Engineer: The target is UPF0250 protein CAL65_01240: MTADDDTLFDFPCRFPIKAMGLANNDIRPTVAALVREHAADVSDEDIQVTPSRNGKYVSVTVTITATSREQLDTIYLALNDHDAIVMTL

The starting nanobody, numbered sequentially like the target, is: QVQLVESGGGMVQPGGSLRLSCAASGFTFSFYAMSWVRRAPGKGPEWVSTISVVGGMTYYADSVKGRFTISRDNAKNTLYLQMNSLKPEDTALYYCARLEIEDETSDFLDHWGQGTQVTVSS

Folding the sequences together gives this model.
């Protein structure tokens, strides 16, 4: 990862944060809580849950108004560190 | 209009290395998580590796952990896969994909490349 990647975002912007976990773990509340710790004004309409085609996984997308690269890095790290999250995308 | 063009495949002896590239165009590359998927002869697609949009989070199938390294250069709209310690079972057509690849039954929603062939044999 390089510092030059920051210049590719034009903040503030609407940004879809995606996290994936096993379907039987019901990760929606976990993802929502972690994102809300670092992003204001996340409504239920900003949260979408999509099962994988075979049903083994679920993807939760939380769309936020991202204000900086540092905010996104913090959210991604928090999601990736949580045991219920298989991948942060 | 979305295009993903893979390159860098070839023939290599077991234990060898290859670096695959994927040139992306027609979309804002830096906004998408990117994956490598492979298809061996007579088999369905197998997820290999994924790299996140932000934070450089990388994920690997157990069969390639420690040997393969995914990376991206957003300024060049290019995804990479460094493959070391190659084995005959790594022989496959390798695709770059802009989507999540679930287990053995997953299809690529936005797979646009023809793939690049990797053949590992003596």
């Amino acid at each position: 990862m390089t510092a030059d990647d920051d210049t590719l975002f034009d903040f503030p912007c609407r940004f879809p944060i995606k996290a994936m976990g096993l379907a039987n773990n019901d990760i929606r509340p976990t993802v929502a809580a972690l994102v809300r710790e670092h992003a204001a004004d996340v409504s239920d309409e900003d949260i979408q849950v999509t099962p994988s085609r075979n049903g083994k996984y679920v993807s939760v997308t939380v769309t936020i108004t991202a204000t900086s690269r540092e905010q996104l890095d913090t959210i991604y790290l928090a999601l990736n560190d949580h045991d219920a999250i298989v991948m942060t995308l | 209009q979305v295009q993903l063009v893979e390159s860098g495949g070839g023939m290599v002896q077991p234990g060898g290395s290859l670096r695959l590239s994927c040139a992306a165009s027609g979309f804002t590359f830096s906004f998408y998580a990117m994956s490598w998927v492979r298809r061996a002869p007579g088999k369905g697609p197998e997820w290999v590796s994924t790299i996140s949009v932000v934070g450089g989070m990388t994920y690997y199938a157990d069969s390639v952990k420690g040997r393969f390294t995914i990376s991206r250069d957003n300024a060049k709209n290019t995804l990479y896969l460094q493959m070391n310690s190659l084995k005959p079972e790594d022989t496959a057509l390798y695709y770059c994909a802009r989507l999540e690849i679930e287990d053995e039954t997953s299809d690529f929603l936005d797979h646009w490349g023809q793939g690049t062939q990797v053949t590992v044999s003596s």

Analyst: All structures and outcomes here are computed predictions, not laboratory measurements.

Engineer: The first variant changes V to I at position 53 in CDR2 and L to E at position 109 in CDR3. V53 rests on target F15 and L89, while L109 has no stable contact. Is the pair tolerated without loss of affinity?

Analyst: Yes, predicted affinity is about unchanged, and the start remains the current lead. I53 keeps both partners and E109 finds none, so there seems to be room for one more carbon at 53.

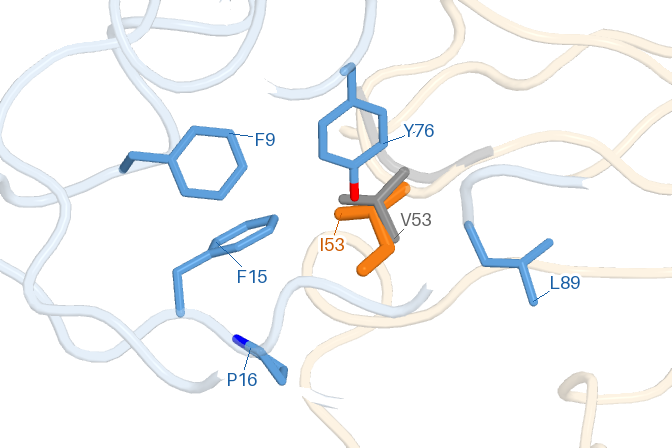
V to I at position 53, with the old side chain gray, the new one orange, and target residues including F15 and L89 blue. Here and below, any dashes link polar atoms that lie close in one sampled model; some don't hold up in repeat predictions, and the text doesn't count them.

Engineer: Binder S52, in CDR2, sits against target Y76 and L89. Evaluate the effect of S to L at position 52.

Analyst: Predicted affinity falls sharply, and no reliable binding pose emerges. Leucine is probably too large for the space serine occupies.

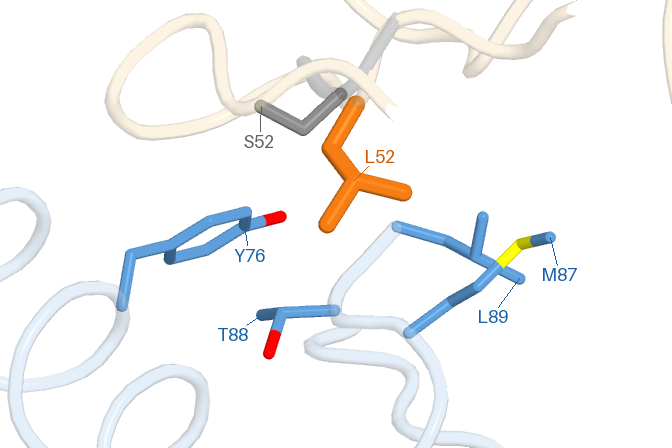
S to L at position 52, overlaid on the earlier pose, near target Y76 and L89.

Engineer: I'm considering V to F at position 53, where valine meets target F15 and L89. Does it bind better or worse than the current lead?

Analyst: Worse, by prediction. Its placement is uncertain, but a site that accepts isoleucine may not accommodate a rigid ring.

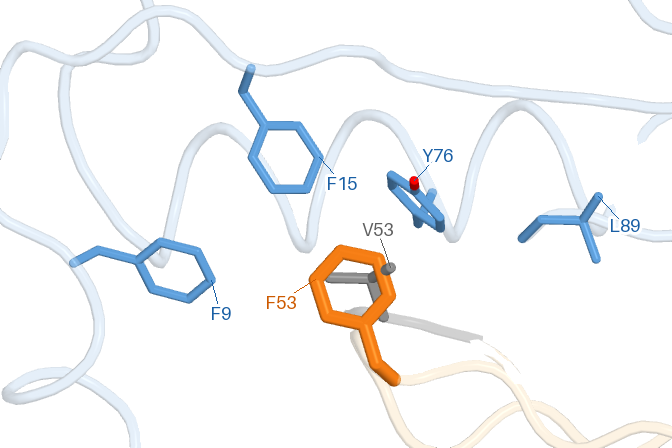
V to F at position 53, near target F9, F15, Y76 and L89.

Engineer: Binder Y59, in CDR2, lies on target M87 and T88 and hydrogen-bonds to N80 and the T88 backbone. Binder D103, in CDR3, has no lasting contact. How does binding shift with Y to F at position 59 plus D to L at position 103?

Analyst: Predicted binding shifts downward, with no dependable pose. Losing the tyrosine hydroxyl is a plausible cause, though either mutation could be responsible.

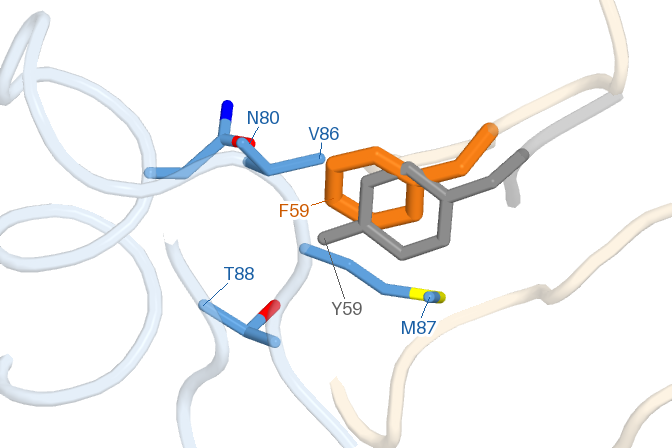
Y to F at position 59, near target N80, M87 and T88.

Engineer: Binder T105, in CDR3, has no regular partner. Does T to Y at position 105 hurt or help?

Analyst: Neither, in the predictions, so it isn't kept. Y105 reaches target M87 and binder I101 meets target M20, but added contact need not mean added benefit.

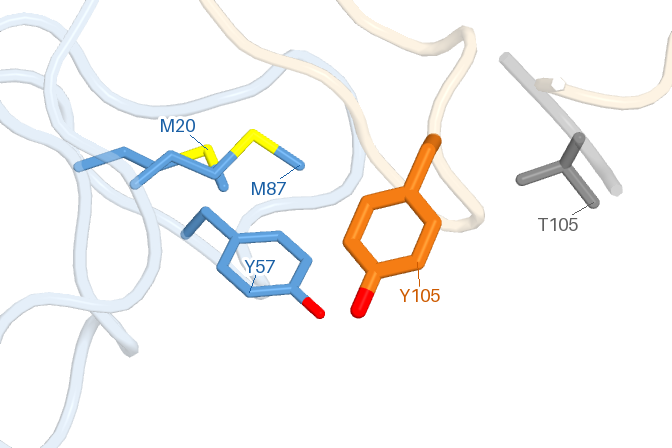
T to Y at position 105, with the old binder overlaid on the new pose, near target M20, Y57 and M87.

Engineer: Binder S30, in CDR1, grazes target L8 and F9, and binder E102, in CDR3, holds nothing consistently. Is S to L at position 30 with E to P at position 102 a gain or a loss?

Analyst: A predicted gain, and this becomes the current lead. L30 settles onto target L8 and F9, P102 onto target M20 and M87, and binder F31 adds target F15. Both mutations put nonpolar side chains on nonpolar surface, which likely helps, though their shares can't be separated.

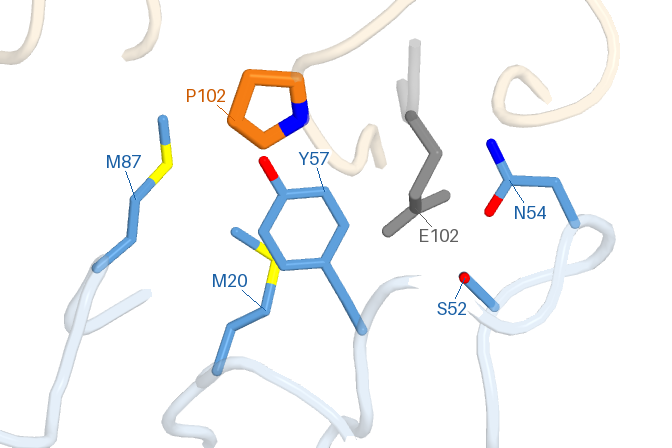
E to P at position 102, near target M20, Y57 and M87.

Engineer: With that proline against target M20 and M87, is P to D at position 102 tolerated?

Analyst: No, computed affinity drops. D102 turns to target R53, making a salt bridge and a hydrogen bond to its backbone. These apparently don't repay the loss of proline's nonpolar contacts or its rigidity.

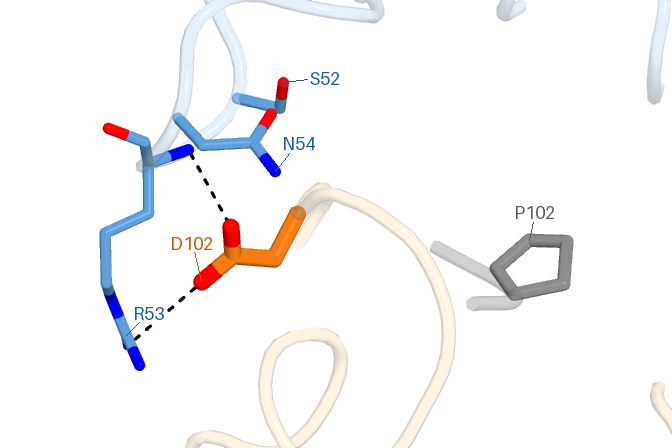
P to D at position 102, with the old binder overlaid on the new pose, near target S52, R53 and N54.

Engineer: Binder V54, in CDR2, nestles among target F15, R69, L72, D73 and Y76, while binder Y59 engages target N80, M87 and T88. Evaluate V to W at position 54 with Y to M at position 59.

Analyst: Predicted affinity decreases greatly, and the pose is unresolved. Tryptophan may overfill the pocket, and methionine cannot replace tyrosine's hydrogen bonds.

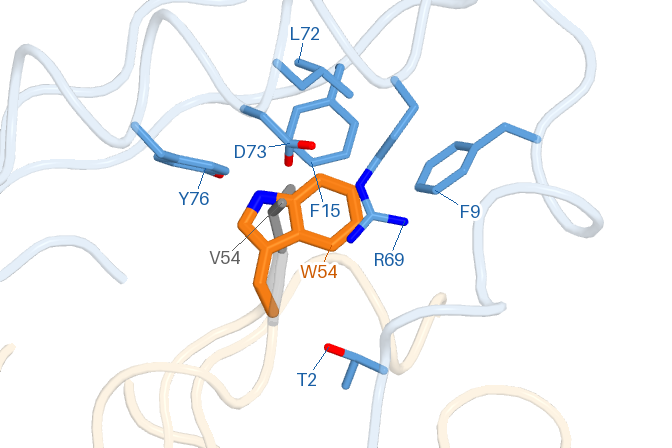
V to W at position 54, near target F15, R69, L72, D73 and Y76.

Engineer: Suppose Y to M at position 59 comes instead with I to L at position 101. Y59 has those same partners, and I101, in CDR3, touches target M20, S52 and Y57. Better or worse?

Analyst: Far worse in predicted binding, again without a trustworthy pose. The shared loss of Y59 is the natural suspect, although neither variant isolates it.

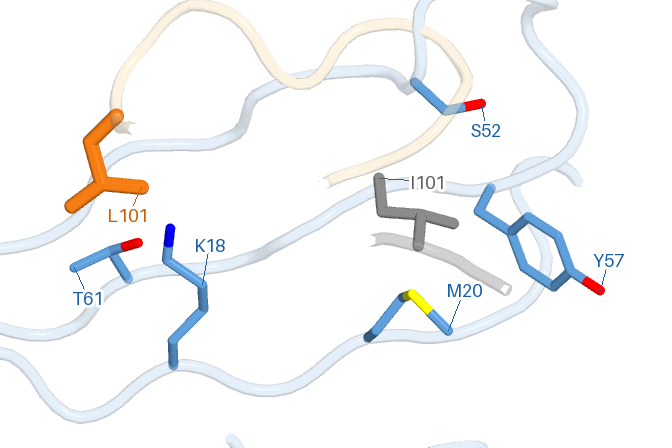
I to L at position 101, overlaid on the earlier pose, near target M20, S52 and Y57.

Engineer: Binder F108, in CDR3, leans on target S52. How does binding shift, if at all, with F to M at position 108?

Analyst: Modelled binding hardly shifts, so the current lead stays. M108 has no persistent contact, suggesting that the ring contributes little.

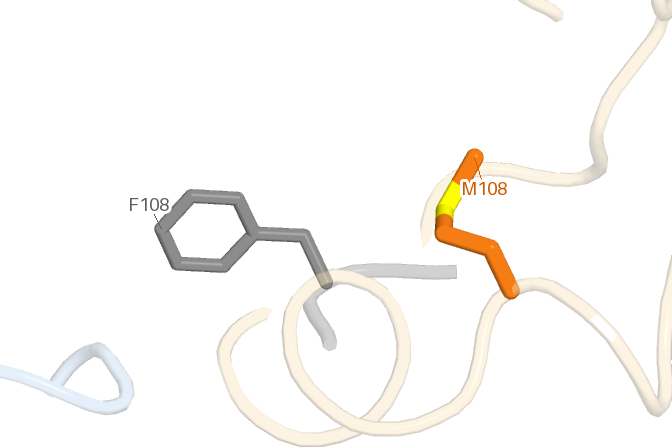
F to M at position 108, with the old binder overlaid on the new pose and no target residue close enough to draw.

Engineer: Binder L30 covers target L8 and F9. Say whether L to E at position 30 hurts or helps.

Analyst: It hurts predicted binding. E30 keeps only target L8, and binder F31 loses target F15. A charge probably suits this oily patch poorly.

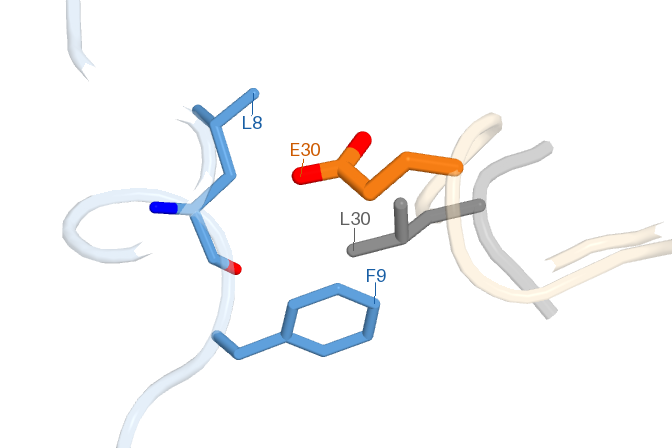
L to E at position 30, near target L8 and F9.

Engineer: Is I to E at position 101 a gain or a loss, given isoleucine's contacts with target M20, S52 and Y57?

Analyst: Seemingly a wash in the predictions, and it isn't carried forward. E101 only brushes target K18 and S59, so isoleucine's contacts appear dispensable here.

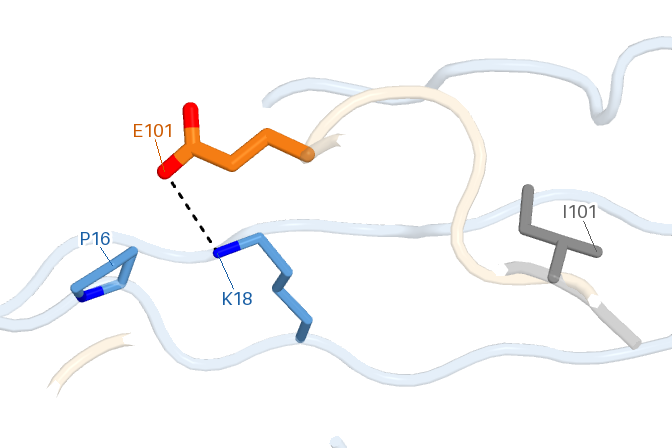
I to E at position 101, with the old binder overlaid on the new pose, near target P16 and K18.

Engineer: Binder V53 touches target F15 and L89, and binder V54 sits between target F15 and the helix bearing R69 to Y76. Is V to E at position 53 with V to I at position 54 tolerated?

Analyst: No, predicted affinity declines. E53 keeps its partners and hydrogen-bonds to target Y76. I54 gains a backbone hydrogen bond to target R69 but lacks the L72 and D73 contacts, and CDR1 loses some contact with target L8 and F9. Burying a charge or crowding the pocket could explain it.

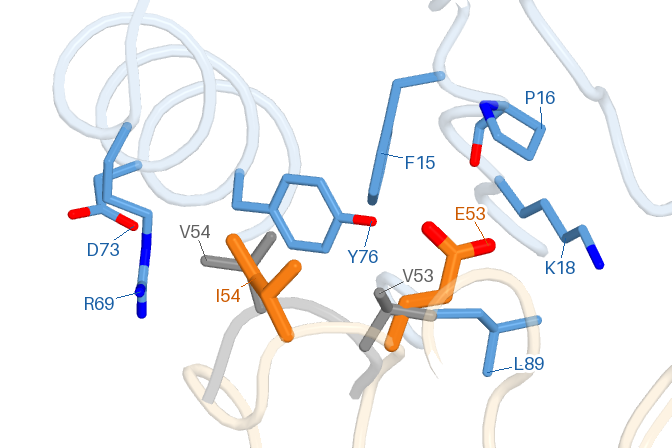
V to E at position 53 and V to I at position 54, near target F15, R69, Y76 and L89.

Engineer: Binder G55, in CDR2, just skims target R69. Evaluate G to L at position 55.

Analyst: Predicted affinity increases, making this the current lead. L55 lies along the target helix at D73, Y76 and L77, and binder V54 gains a backbone hydrogen bond to target R69. A few neighbouring contacts disappear, but covering surface that glycine cannot reach likely outweighs them.

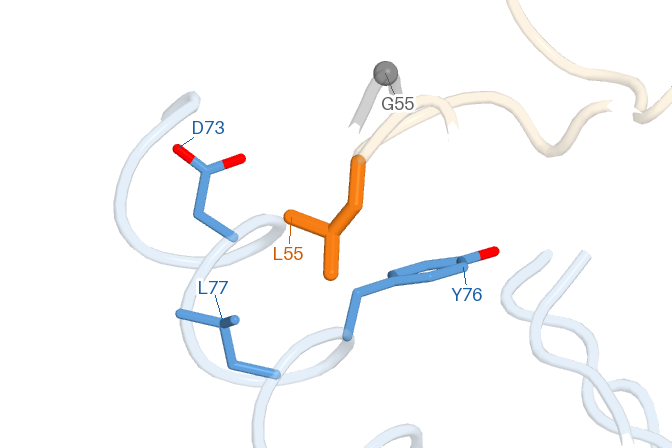
G to L at position 55, near target D73, Y76 and L77.

Engineer: Besides that hydrogen bond, V54 now contacts target F15, L72, D73 and Y76, and binder I101 touches target S59. Is V to A at position 54 with I to Q at position 101 better or worse?

Analyst: Much worse, by prediction. A54 retains only the backbone bond and target Y76, while Q101 scarcely reaches target T50 and P51. Since glutamate is tolerated at 101, an underfilled pocket at 54 is the likelier cause.

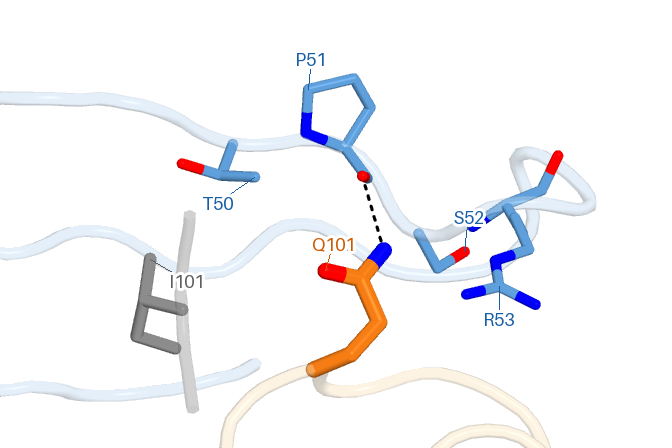
I to Q at position 101, with the old binder overlaid on the new pose, near target T50 and P51.

Engineer: Binder L109 has only a glancing contact with target R53. How does binding shift with L to Y at position 109?

Analyst: Downward, in the predictions. Y109 finds no stable partner, and the contacts don't explain the drop.

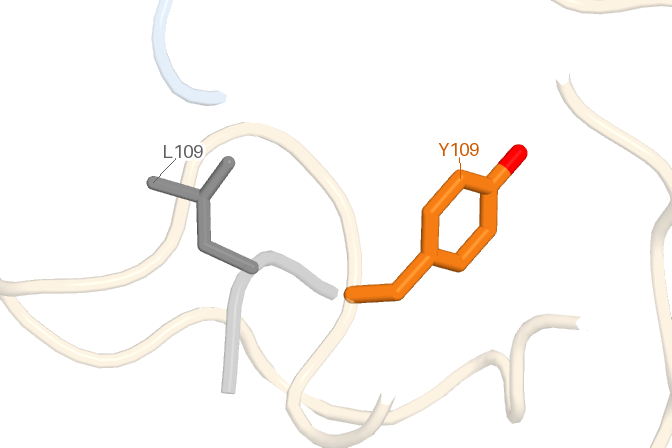
L to Y at position 109, with the old binder overlaid on the new pose and no target residue close enough to draw.

Engineer: Binder M57, in CDR2, now touches just target N80. Does M to F at position 57 hurt or help?

Analyst: It helps predicted binding and joins the current lead. F57 keeps target N80 and adds Y76, while binder T50 meets target M87. The flat ring probably fits the helix better than flexible methionine.

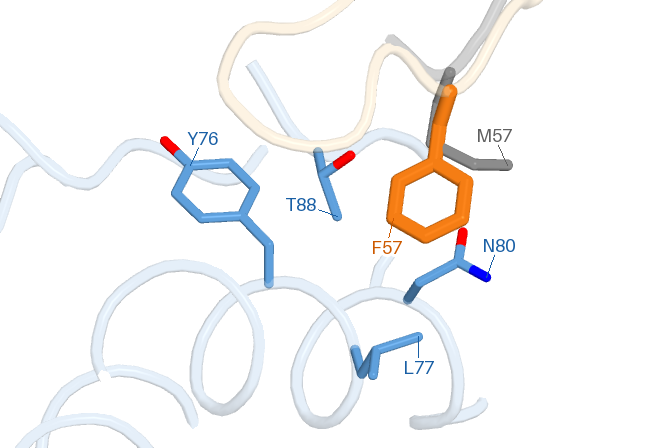
M to F at position 57, near target Y76, L77 and N80.

Engineer: Binder L55 contacts target D73, Y76 and L77, and binder D107, in CDR3, forms a salt bridge with target R53. Is L to Y at position 55 with D to Q at position 107 a gain or a loss?

Analyst: A predicted loss. Y55 keeps target D73 and L77 but misses Y76. Q107 holds target R53 through a backbone hydrogen bond without the salt bridge, and binder E100 loses its bridge to target K18. Poorer helix fit and lost charge pairing may both contribute.

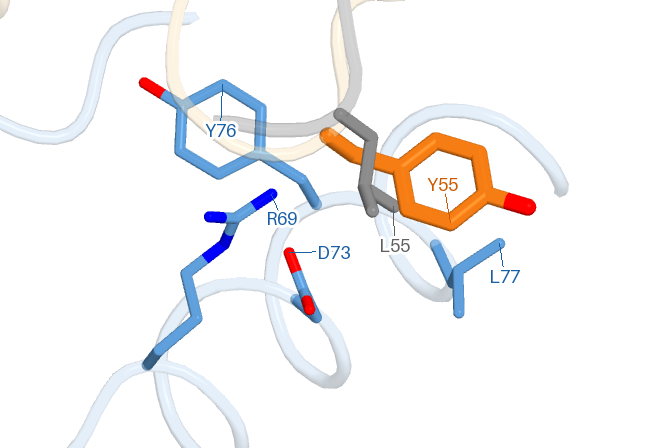
L to Y at position 55, near target D73, Y76 and L77.

Engineer: Which design ranks best overall?

Analyst: The one combining S to L at position 30, G to L at position 55, M to F at position 57 and E to P at position 102. It has a confidently modelled interface and is predicted to bind far better than the start: QVQLVESGGGMVQPGGSLRLSCAASGFTFLFYAMSWVRRAPGKGPEWVSTISVVLGFTYYADSVKGRFTISRDNAKNTLYLQMNSLKPEDTALYYCARLEIPDETSDFLDHWGQGTQVTVSS

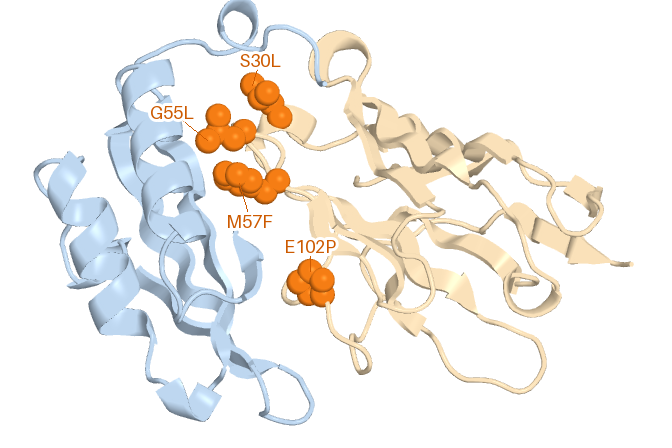
The whole final complex, with the target pale blue, the binder pale orange and side chains that differ from the start as orange spheres.

Engineer: What does this target want from a binder?

Analyst: The predictions favor closely fitted nonpolar contact, centred on CDR2. That means a small residue at binder position 52 and compact branched ones at 53 and 54, against target F15, Y76 and L89. Binder L55 and F57 cover the target helix, and binder Y59 appears to supply both a ring for target M87 and hydrogen bonding to T88. On either side, they favor leucine at 30 for target L8 and F9, and proline at 102 near target M87.

They disfavor bulk at 52, a ring at 53 or 109, and acidic residues at 30 or 102. Every variant replacing V54 or Y59 also loses predicted affinity, though always alongside a second mutation. Binder positions 101, 105 and 108 look more forgiving, each accepting a substitution with little predicted effect.